Reshaping an antibody Fv against an S23 ribosomal protein

The starting design is an antibody Fv with no reliably predicted position on its target, the S23 ribosomal protein of Cyanobacterium aponinum. All structures and effects on binding here are computed, not measured.

Target: MLVKKYLLKISDKGGRNHLGDYIRHLSMANGSLKELETHLMIVGRLGYLKEQELKVTLNKCEEIGRMLHSLIEKLSQNKKG

Starting design: VH: DVQLKQSGPGLVQPSQSLSITCTVSGFSLTSYDVHWVRQSPGKGLEWLGVIYYYGGTRYNAAFISRLTISKDNSKSQVFFKMNSLQANDTGIYYCGRQGSTSGITYWGQGTSVTVSS VL: DIQMTQTTSSLSASLGDRVTISCRASQDVLFRLNWYQQKPDGTVKLLIYYASLLQSGVPSRFSGSGSGTDYSLTISNLEQEDIATYFCQQGDSYPYTFGGGTKLEIK

Computed backbone of the complex, before any changes:
């Protein structure tokens, strides 16, 4: 879902410098992930999630965050070339 | 069992380089990030940097001009090298694994480093 | 850099007591607050992550709470093995930073 929406945003920008725009959108995705993690903690404290469910979901968010960081770093290195 | 074992010198002369090898077992360096943290009498615990599972690095800006972290995945080793040591670099240096949680889950035993004139 | 303050540098308590160790961040760290235990021999382990989530293998007498800039670690039913120094650490922004530590002694 999130990745599909992100790809649709990139396709709507036309033929300009898509690498720079892509890096910006990946950085926005990191910000959204941080917001999601914060909301998950709030939802867990309100009792809507079991602690184990919260741990599993936060773990997946951390993994996605590492993947996003890796991709941004590699794309930024290519932009230098 | 997850273990991080550290080796390196205990006594370093001023302006020399510090090299520490963190040898890991019970996990793959291609799956987990490794952080470096030091503890000094004057400044307590300081985060120095990280090498990510995919090989990228990030450093504390205060150390970036003299610190290099690298690894050899096939040997299960992470290498820490810091140049131009001074007396205030005296302390205990730790490597630690960060996995799927936000914290440094497993820590090495520490390498005590004394910089003396 | 985010400054982490533990105002109590040392604390004495009796076996079986309940103690609370405070940690304040200079800005909101959005629950990205970890607690570590350093034993007298220098060994360190993670106790709490995301402010309140207990790390696997850590006894349930340890708990974390707080939000925003104010966080705390509570240790109930103190045992002899709890003699250690306790550090908070924020994981919200680089560089990651630690509190000054709270040394716990059992009288």
């Amino acid at each position: 879902m999130l990745v599909k929406k992100y790809l649709l945003k990139i396709s709507d920008k036309g033929g300009r410098n898509h690498l720079g725009d892509y890096i910006r959108h990946l950085s926005m995705a990191n910000g959204s992930l941080k917001e999601l993690e914060t909301h998950l903690m709030i939802v867990g404290r309100l009792g809507y999630l079991k602690e184990q469910e919260l741990k599993v979901t936060l773990n997946k968010c951390e993994e996605i965050g590492r993947m996003l960081h890796s991709l941004i770093e590699k794309l930024s290195q290519n932009k230098k070339g | 069992d997850v273990q991080l074992k550290q080796s390196g010198p205990g006594l370093v002369q001023p302006s020399q380089s510090l090299s520490i090898t963190c040898t890991v077992s019970g996990f793959s360096l291609t799956s987990y990030d490794v952080h470096w943290v030091r503890q000094s009498p004057g400044k307590g615990l300081e985060w120095l940097g990280v090498i990510y599972y995919y090989g990228g690095t990030r450093y504390n800006a205060a150390f970036i001009s003299r610190l290099t972290i690298s690894k050899d995945n096939s040997k299960s080793q992470v290498f820490f090298k810091m140049n131009s040591l001074q007396a205030n670099d005296t302390g205990i240096y730790y490597c630690g694994r960060q996995g799927s949680t936000s914290g440094i889950t497993y820590w090495g035993q520490g390498t005590s480093v004394t910089v003396s004139s | 850099d985010i400054q982490m303050t533990q105002t109590t540098s040392s604390l004495s308590a009796s076996l079986g007591d309940r103690v609370t160790i405070s940690c304040r961040a200079s800005q909101d760290v959005l629950f990205r607050l970890n607690w570590y235990q350093q034993k007298p021999d220098g060994t360190v382990k993670l106790l709490i992550y995301y402010a309140s989530l207990l790390q696997s293998g850590v006894p349930s007498r340890f708990s974390g709470s707080g939000s925003g800039t104010d966080y705390s670690l509570t240790i109930s039913n103190l045992e002899q093995e709890d003699i250690a120094t306790y550090f908070c650490q924020q994981g919200d922004s680089y560089p990651y930073t630690f509190g000054g530590g709270t040394k716990l002694e059992i009288k």

Numbering is sequential along each chain. Binder residues are marked heavy or light, and unmarked residues are the target's. Each round modifies the parent, the best design so far.

Problem 1. With no dependable contacts to go on, does heavy G99V + heavy S102E + light L30I hold the target as well in the model?

Solution. No, it is predicted to hold less well, and the parent stays. The variant also lacks a settled position, so contacts cannot explain why.

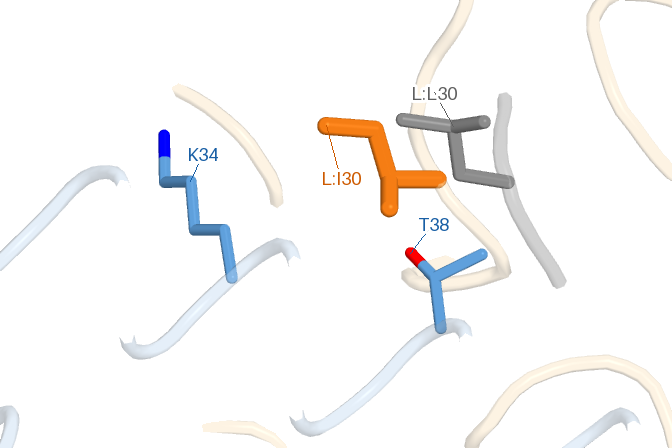
Light L30I is shown with target K34 and T38, the old side chain in gray, the new in orange and target residues in blue. Here and below, any dashes link polar atoms that lie close in one sampled model; the text follows the consensus of the predictions, so the two can differ.

Problem 2. Heavy Y53, in CDR-H2, has no assignable contacts. If the binder carried heavy Y53I, would predicted binding strengthen?

Solution. Yes, it is predicted to strengthen, and this becomes the parent. The Fv now has a defined position, with heavy I53 against M67. A compact aliphatic side chain probably suits that methionine better than a bulky phenol.

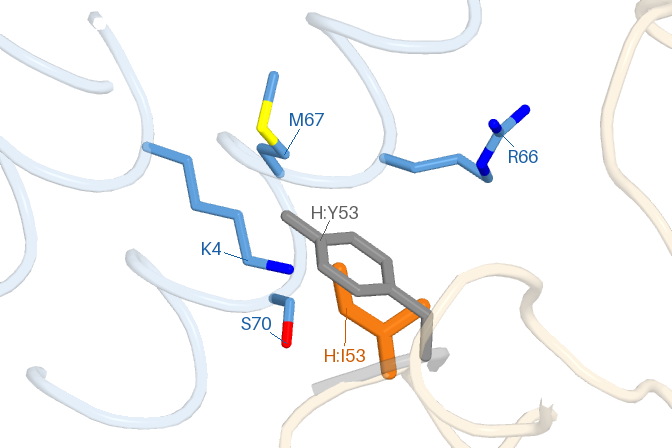
Heavy Y53I is shown with target K4, R66, M67 and S70, the old binder overlaid on the new pose.

Problem 3. Heavy Y54 meets S70 and heavy S100 meets N59, while light R32 hydrogen-bonds to T38 and the K34 backbone and salt-bridges E37. Would switching to heavy Y54L + heavy S100H + light R32W improve the prediction?

Solution. No, it is a large predicted setback, and the placement becomes uncertain. Tryptophan cannot replace arginine's charge pairing with E37, though any of the three substitutions may contribute.

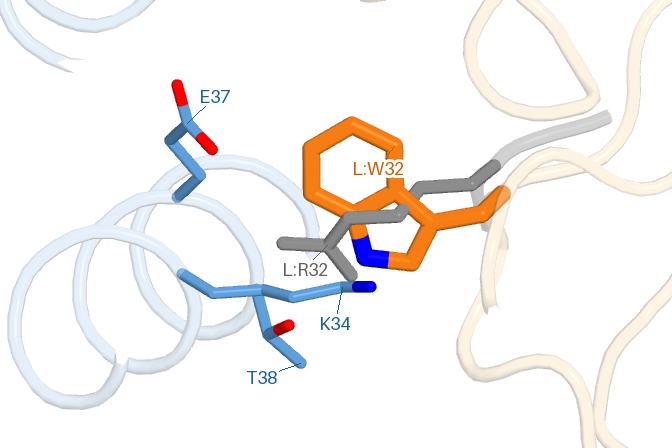
Light R32W is shown with target K34, E37 and T38.

Problem 4. Heavy Y32 rests on R66, heavy S102 makes a backbone hydrogen bond with E62, and light R32 pairs with E37. Does heavy Y32G + heavy S102K + light R32Q qualify as a predicted gain?

Solution. It doesn't; computed binding falls sharply, leaving no clear pose. Glycine removes a ring from R66 and glutamine removes the charge facing E37, both plausible costs.

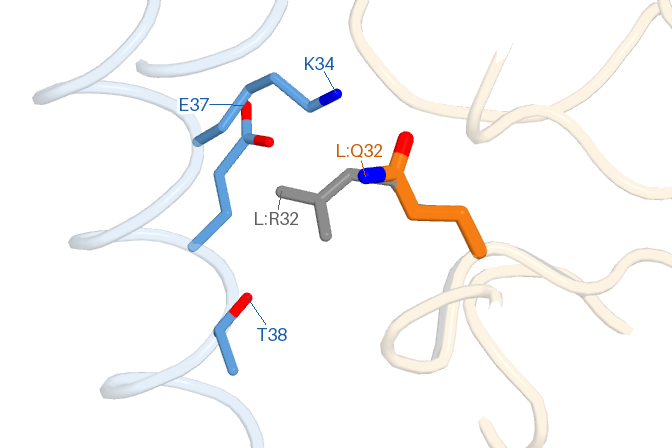
Light R32Q is shown with target K34, E37 and T38, the variant overlaid on the parent's pose.

Problem 5. Heavy S31, heavy Y54 and heavy T101 make backbone hydrogen bonds with R66, S70 and E62, respectively. Is heavy S31D + heavy Y54G + heavy T101V expected to hold on as well?

Solution. Yes, about as well in the model, so the parent stays. The R66 and E62 bonds survive and heavy V101 reaches L58, but heavy G54 only grazes S70 and E73, and heavy R58 loses its E73 salt bridge. Gains and losses may cancel.

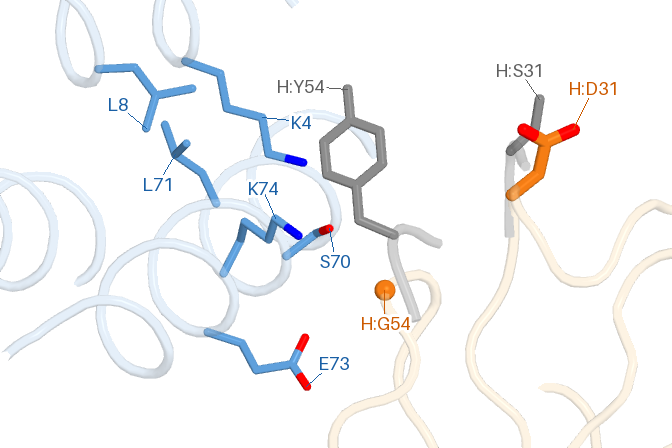
Heavy Y54G + heavy S31D is shown with target K4, L8, S70, L71, E73 and K74.

Problem 6. Heavy Y52 lies across H69, S70 and E73, heavy Y54 sits on S70, and light L30 brushes T38. Would heavy Y52L + heavy Y54F + light L30F strengthen modelled binding?

Solution. Yes, modelled binding strengthens, and all three carry forward. Heavy L52 keeps the same partners, heavy F54 adds L71, and light F30 settles against T38. Light Y94 also reaches H69. The added packing may outweigh a lost salt bridge between light D92 and K34.

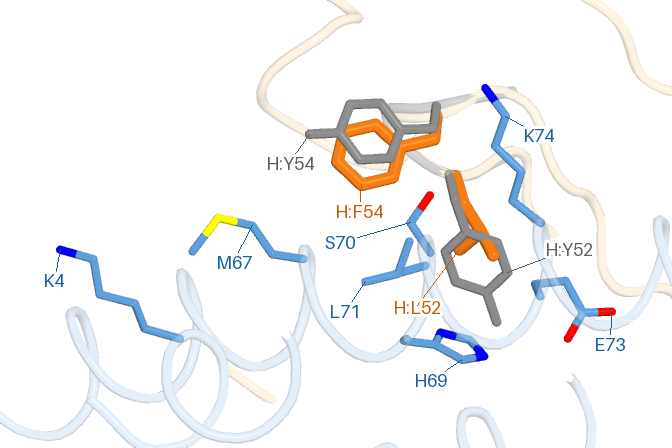
Heavy Y54F + heavy Y52L is shown with target K4, M67, H69, S70, L71, E73 and K74.

Problem 7. Heavy L52 covers H69, S70 and E73. Would trading the parent for heavy L52D improve predicted binding?

Solution. No, the predicted setback is severe, and the Fv has no reliable placement. Aspartate probably fails by removing nonpolar surface and bringing a negative charge beside E73.

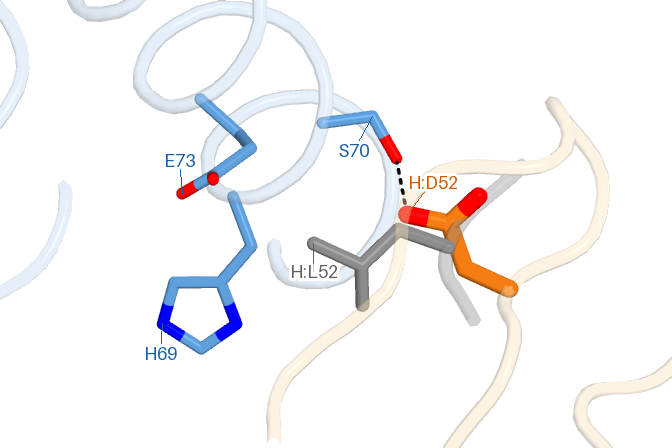
Heavy L52D is shown with target H69, S70 and E73.

Problem 8. Heavy R58 salt-bridges E73, light F31 covers T38, M41, I42 and R45, and light Y50 hydrogen-bonds to E37 while touching M41 and L58. Does heavy R58H + light F31E + light Y50H count as a computed gain?

Solution. It doesn't; predicted binding drops steeply and the pose is unresolved. Glutamate and histidine likely suit the greasy patch around M41 poorly, though removing the arginine could also matter.

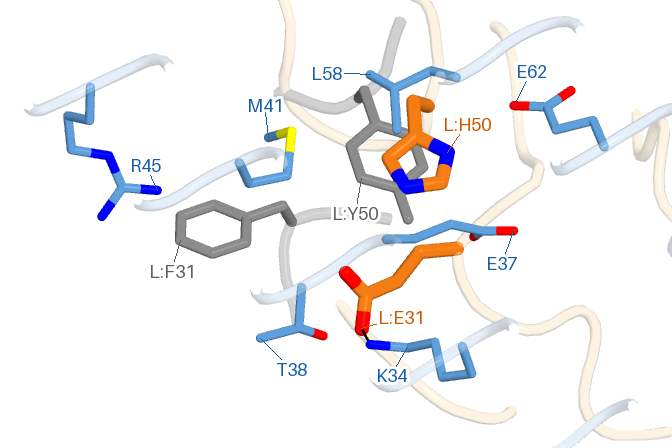
Light Y50H + light F31E is shown with target K34, E37, T38, M41, R45, L58 and E62.

Problem 9. In CDR-H3, heavy S100 skims E62 and heavy I104 has no lasting target contact. Does heavy S100R + heavy I104S keep the modelled grip?

Solution. Yes, and the predicted grip improves, making this the parent. Heavy R100 salt-bridges E37 and lies against E62, adding a backbone hydrogen bond there. Heavy S102 gains contacts with N59 and E62. Arginine seems well matched to these glutamates, but this round does not separate the two substitutions.

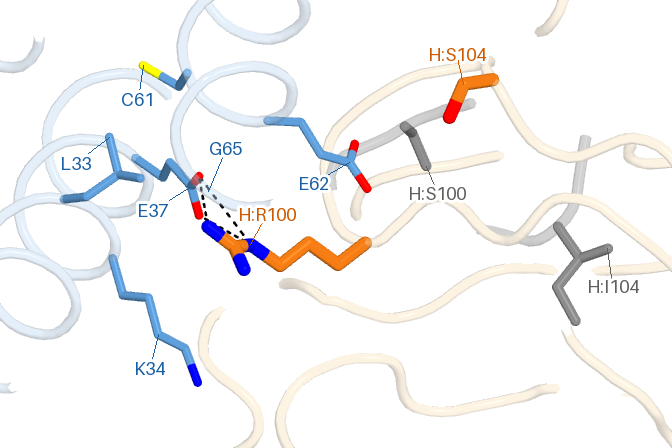
Heavy S100R + heavy I104S is shown with target L33, K34, E37, C61, E62 and G65, the old binder overlaid on the new pose.

Problem 10. Heavy D33 touches R66, heavy R100 engages E37 and E62, and light Y94 leans on H69. Would heavy D33F + heavy R100S + light Y94L tighten computed binding?

Solution. No, it is predicted to weaken. Heavy F33 spans R66 and H69, but heavy S100 hardly reaches E62 and light L94 has no steady partner. Those losses probably exceed whatever the new ring offers.

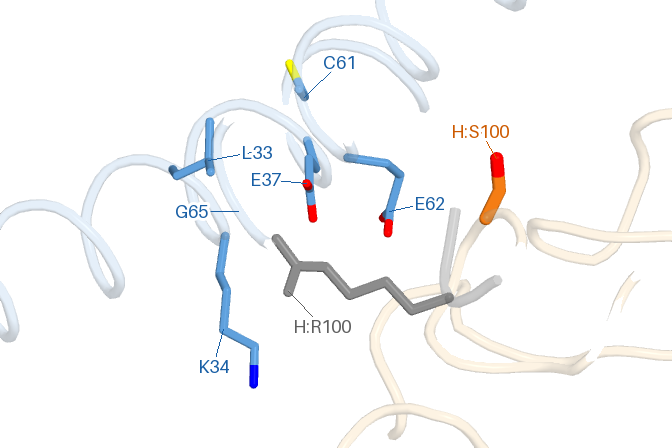
Heavy R100S is shown with target L33, K34, E37, C61, E62 and G65.

Problem 11. Heavy F54 contacts S70 and L71, heavy Q98 grazes E62, and light Y50 hydrogen-bonds to the E37 and T38 backbone. Would moving to heavy F54L + heavy Q98S + light Y50L improve the prediction?

Solution. No, it is a predicted step back. Heavy L54 keeps its partners and adds K74, while heavy S98 loses touch. Light L50 still meets M41 and L58 but lacks tyrosine's hydroxyl, so lost hydrogen bonding is a likely cost.

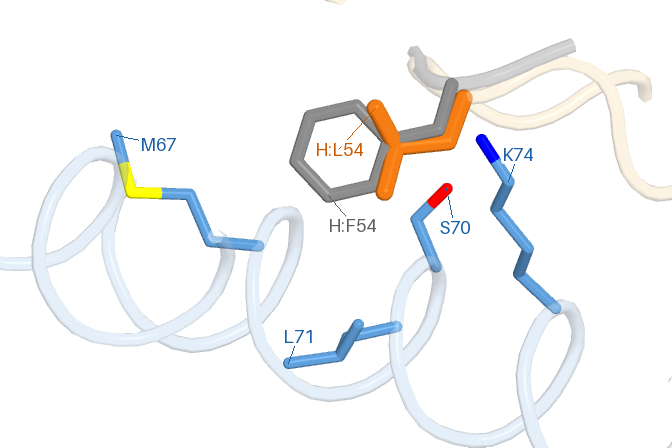
Heavy F54L is shown with target M67, S70, L71 and K74.

Problem 12. Heavy Y32 rests on R66, light Y50 contacts E37, T38, M41 and L58, and light L54 has a backbone hydrogen bond with K55. If only predicted gains count, does heavy Y32E + light Y50V + light L54Y qualify?

Solution. It doesn't; modelled binding goes down. Heavy E32 salt-bridges R66 and light Y54 keeps the backbone bond, but light V50 retains only M41. Valine appears too short to span this site.

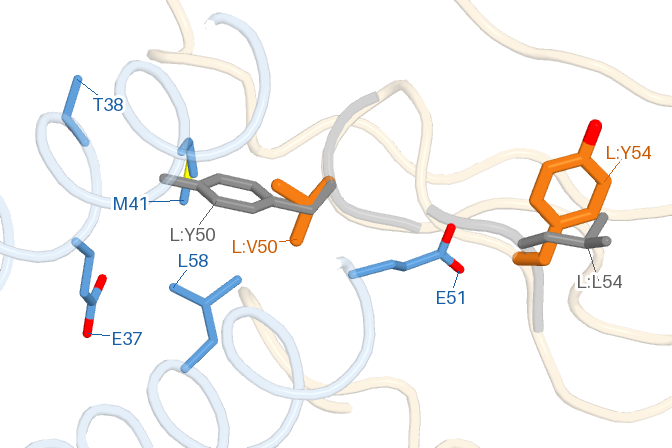
Light Y50V + light L54Y is shown with target E37, T38, M41, E51 and L58.

Problem 13. Heavy F54 sits on S70 and L71, and heavy S104 just reaches E62. Does the double reversion heavy F54Y + heavy S104I hold on as well in the model?

Solution. No, its predicted hold is weaker. Heavy Y54 keeps those contacts and adds M67, while heavy I104 makes none that last. Heavy R100 and heavy R58 each lose hydrogen bonding, but other bonds form, so the contacts give no clear explanation.

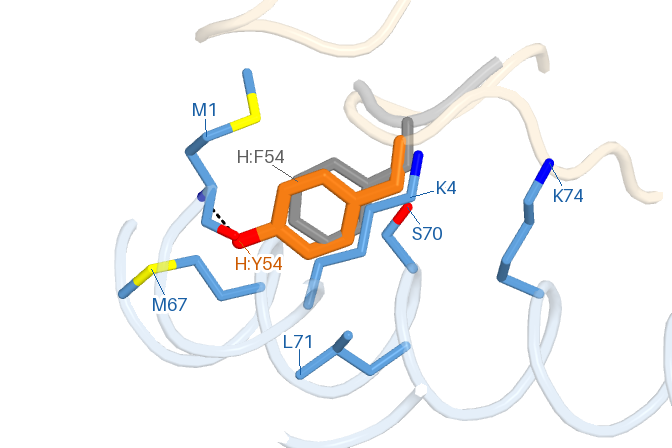
Heavy F54Y is shown with target M1, K4, M67, S70, L71 and K74.

Problem 14. Heavy F54 and heavy S104 sit as before, and light Y49, in the framework, touches K55. Would heavy F54V + heavy S104Q + light Y49E raise predicted affinity?

Solution. No, predicted affinity falls greatly. Heavy Q104 reaches N59, but heavy V54 keeps only S70 and light E49 forms no steady pair with K55. Neighboring contacts with R66, M67 and H69 also vanish, suggesting a broadly loosened fit.

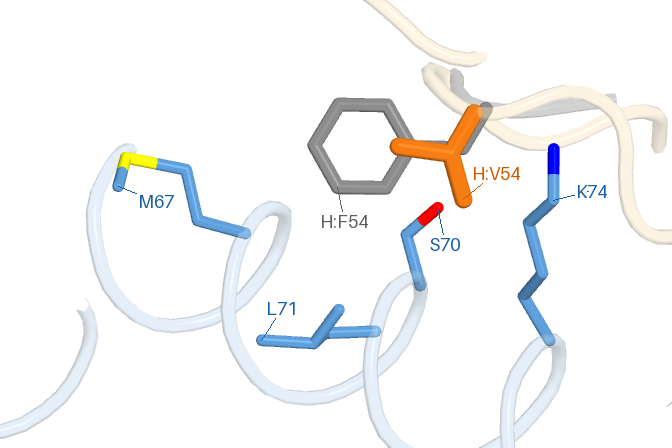
Heavy F54V is shown with target M67, S70, L71 and K74.

Problem 15. Heavy D33 touches R66, heavy I53 touches M67, and heavy G99 brushes E62. Would replacing the parent with heavy D33F + heavy I53L + heavy G99N improve computed binding?

Solution. Yes, it is a predicted improvement and becomes the parent. Heavy F33 covers R66 and H69, heavy L53 spreads over R66, M67 and S70, and heavy N99 makes a backbone hydrogen bond with R66. Heavy R100 now salt-bridges E62 too. Together, the substitutions probably enclose R66 more snugly.

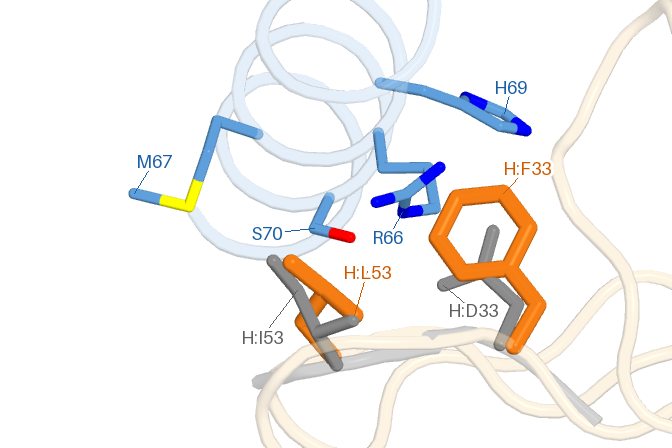
Heavy I53L + heavy D33F is shown with target R66, M67, H69 and S70.

Problem 16. Heavy F33 covers R66 and H69, heavy L52 meets H69, S70 and E73, and heavy R100 bridges E37 and E62. Does heavy F33D + heavy L52Y + heavy R100S qualify as a modelled gain?

Solution. It doesn't; predicted binding plunges. Heavy Y52 keeps the same partners, but heavy D33 misses H69 and heavy S100 merely rests on E62. Losing the arginine's salt bridges is a likely cause, though it is not isolated.

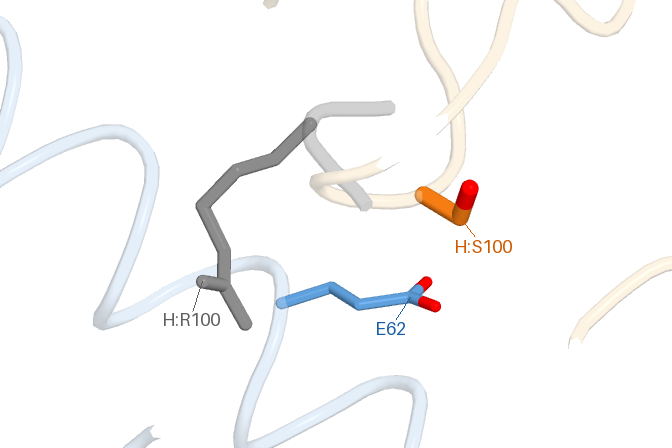
Heavy R100S is shown with target E62, the old binder overlaid on the new pose.

Problem 17. Heavy T57 lightly contacts E73 and Q77. Is heavy T57A predicted to hold the target as well?

Solution. Yes, computed binding is about level, and the parent is kept. Heavy A57 still skims E73, although heavy F54 slips off M67. The threonine apparently contributes little.

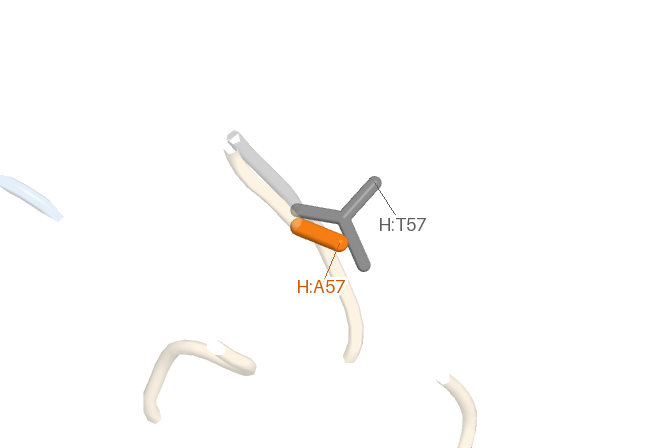
Heavy T57A is shown with no target residue near enough to draw.

Problem 18. Heavy S31 has a backbone hydrogen bond with R66, while light Y50 and light Y94 hydrogen-bond to E37 and H69, respectively. Would heavy S31F + light Y50W + light Y94F strengthen predicted binding?

Solution. No, it is predicted to weaken drastically, with no dependable pose. Each substitution removes a hydroxyl and two add bulk, so lost bonds and crowding are both plausible.

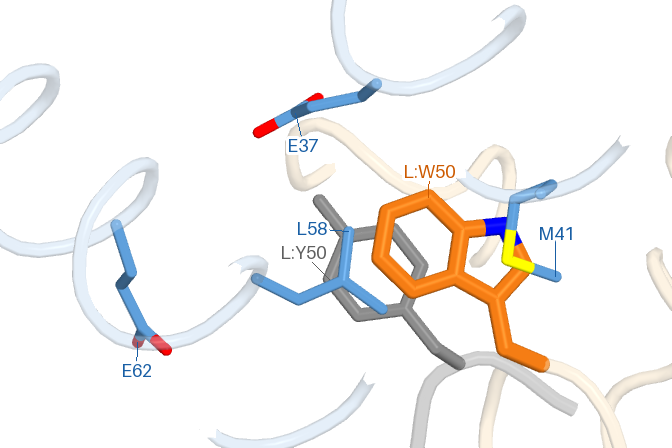
Light Y50W is shown with target E37, M41, L58 and E62.

The best design comes from round 15 and is predicted to bind far better than the start, with a confidently modelled interface. It carries heavy D33F + heavy Y52L + heavy Y53L + heavy Y54F + heavy G99N + heavy S100R + heavy I104S + light L30F.

Final design: VH: DVQLKQSGPGLVQPSQSLSITCTVSGFSLTSYFVHWVRQSPGKGLEWLGVILLFGGTRYNAAFISRLTISKDNSKSQVFFKMNSLQANDTGIYYCGRQNRTSGSTYWGQGTSVTVSS VL: DIQMTQTTSSLSASLGDRVTISCRASQDVFFRLNWYQQKPDGTVKLLIYYASLLQSGVPSRFSGSGSGTDYSLTISNLEQEDIATYFCQQGDSYPYTFGGGTKLEIK

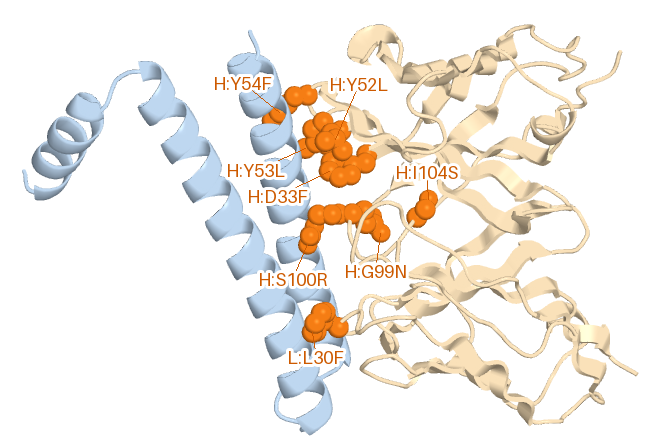
The final complex is shown with the target pale blue, the binder pale orange and side chains that differ from the start as orange spheres.

On this helical target, the predictions favor nonpolar side chains along the stretch from R66 to K74: phenylalanine at heavy 33 and heavy 54, and leucine at heavy 52 and heavy 53. They favor arginine at heavy 100, facing E37 and E62, and at light 32, facing E37. Around T38 and M41 they favor the rings of light F30, light F31 and light Y50, the last also hydrogen-bonding to E37 as light Y94 does to H69.

The predictions most directly disfavor aspartate at heavy 52. Variants that replace either of those arginines or light Y50, or put glutamate at light 31 or light 49, also fare worse, although these lessons come from combined substitutions and are less certain.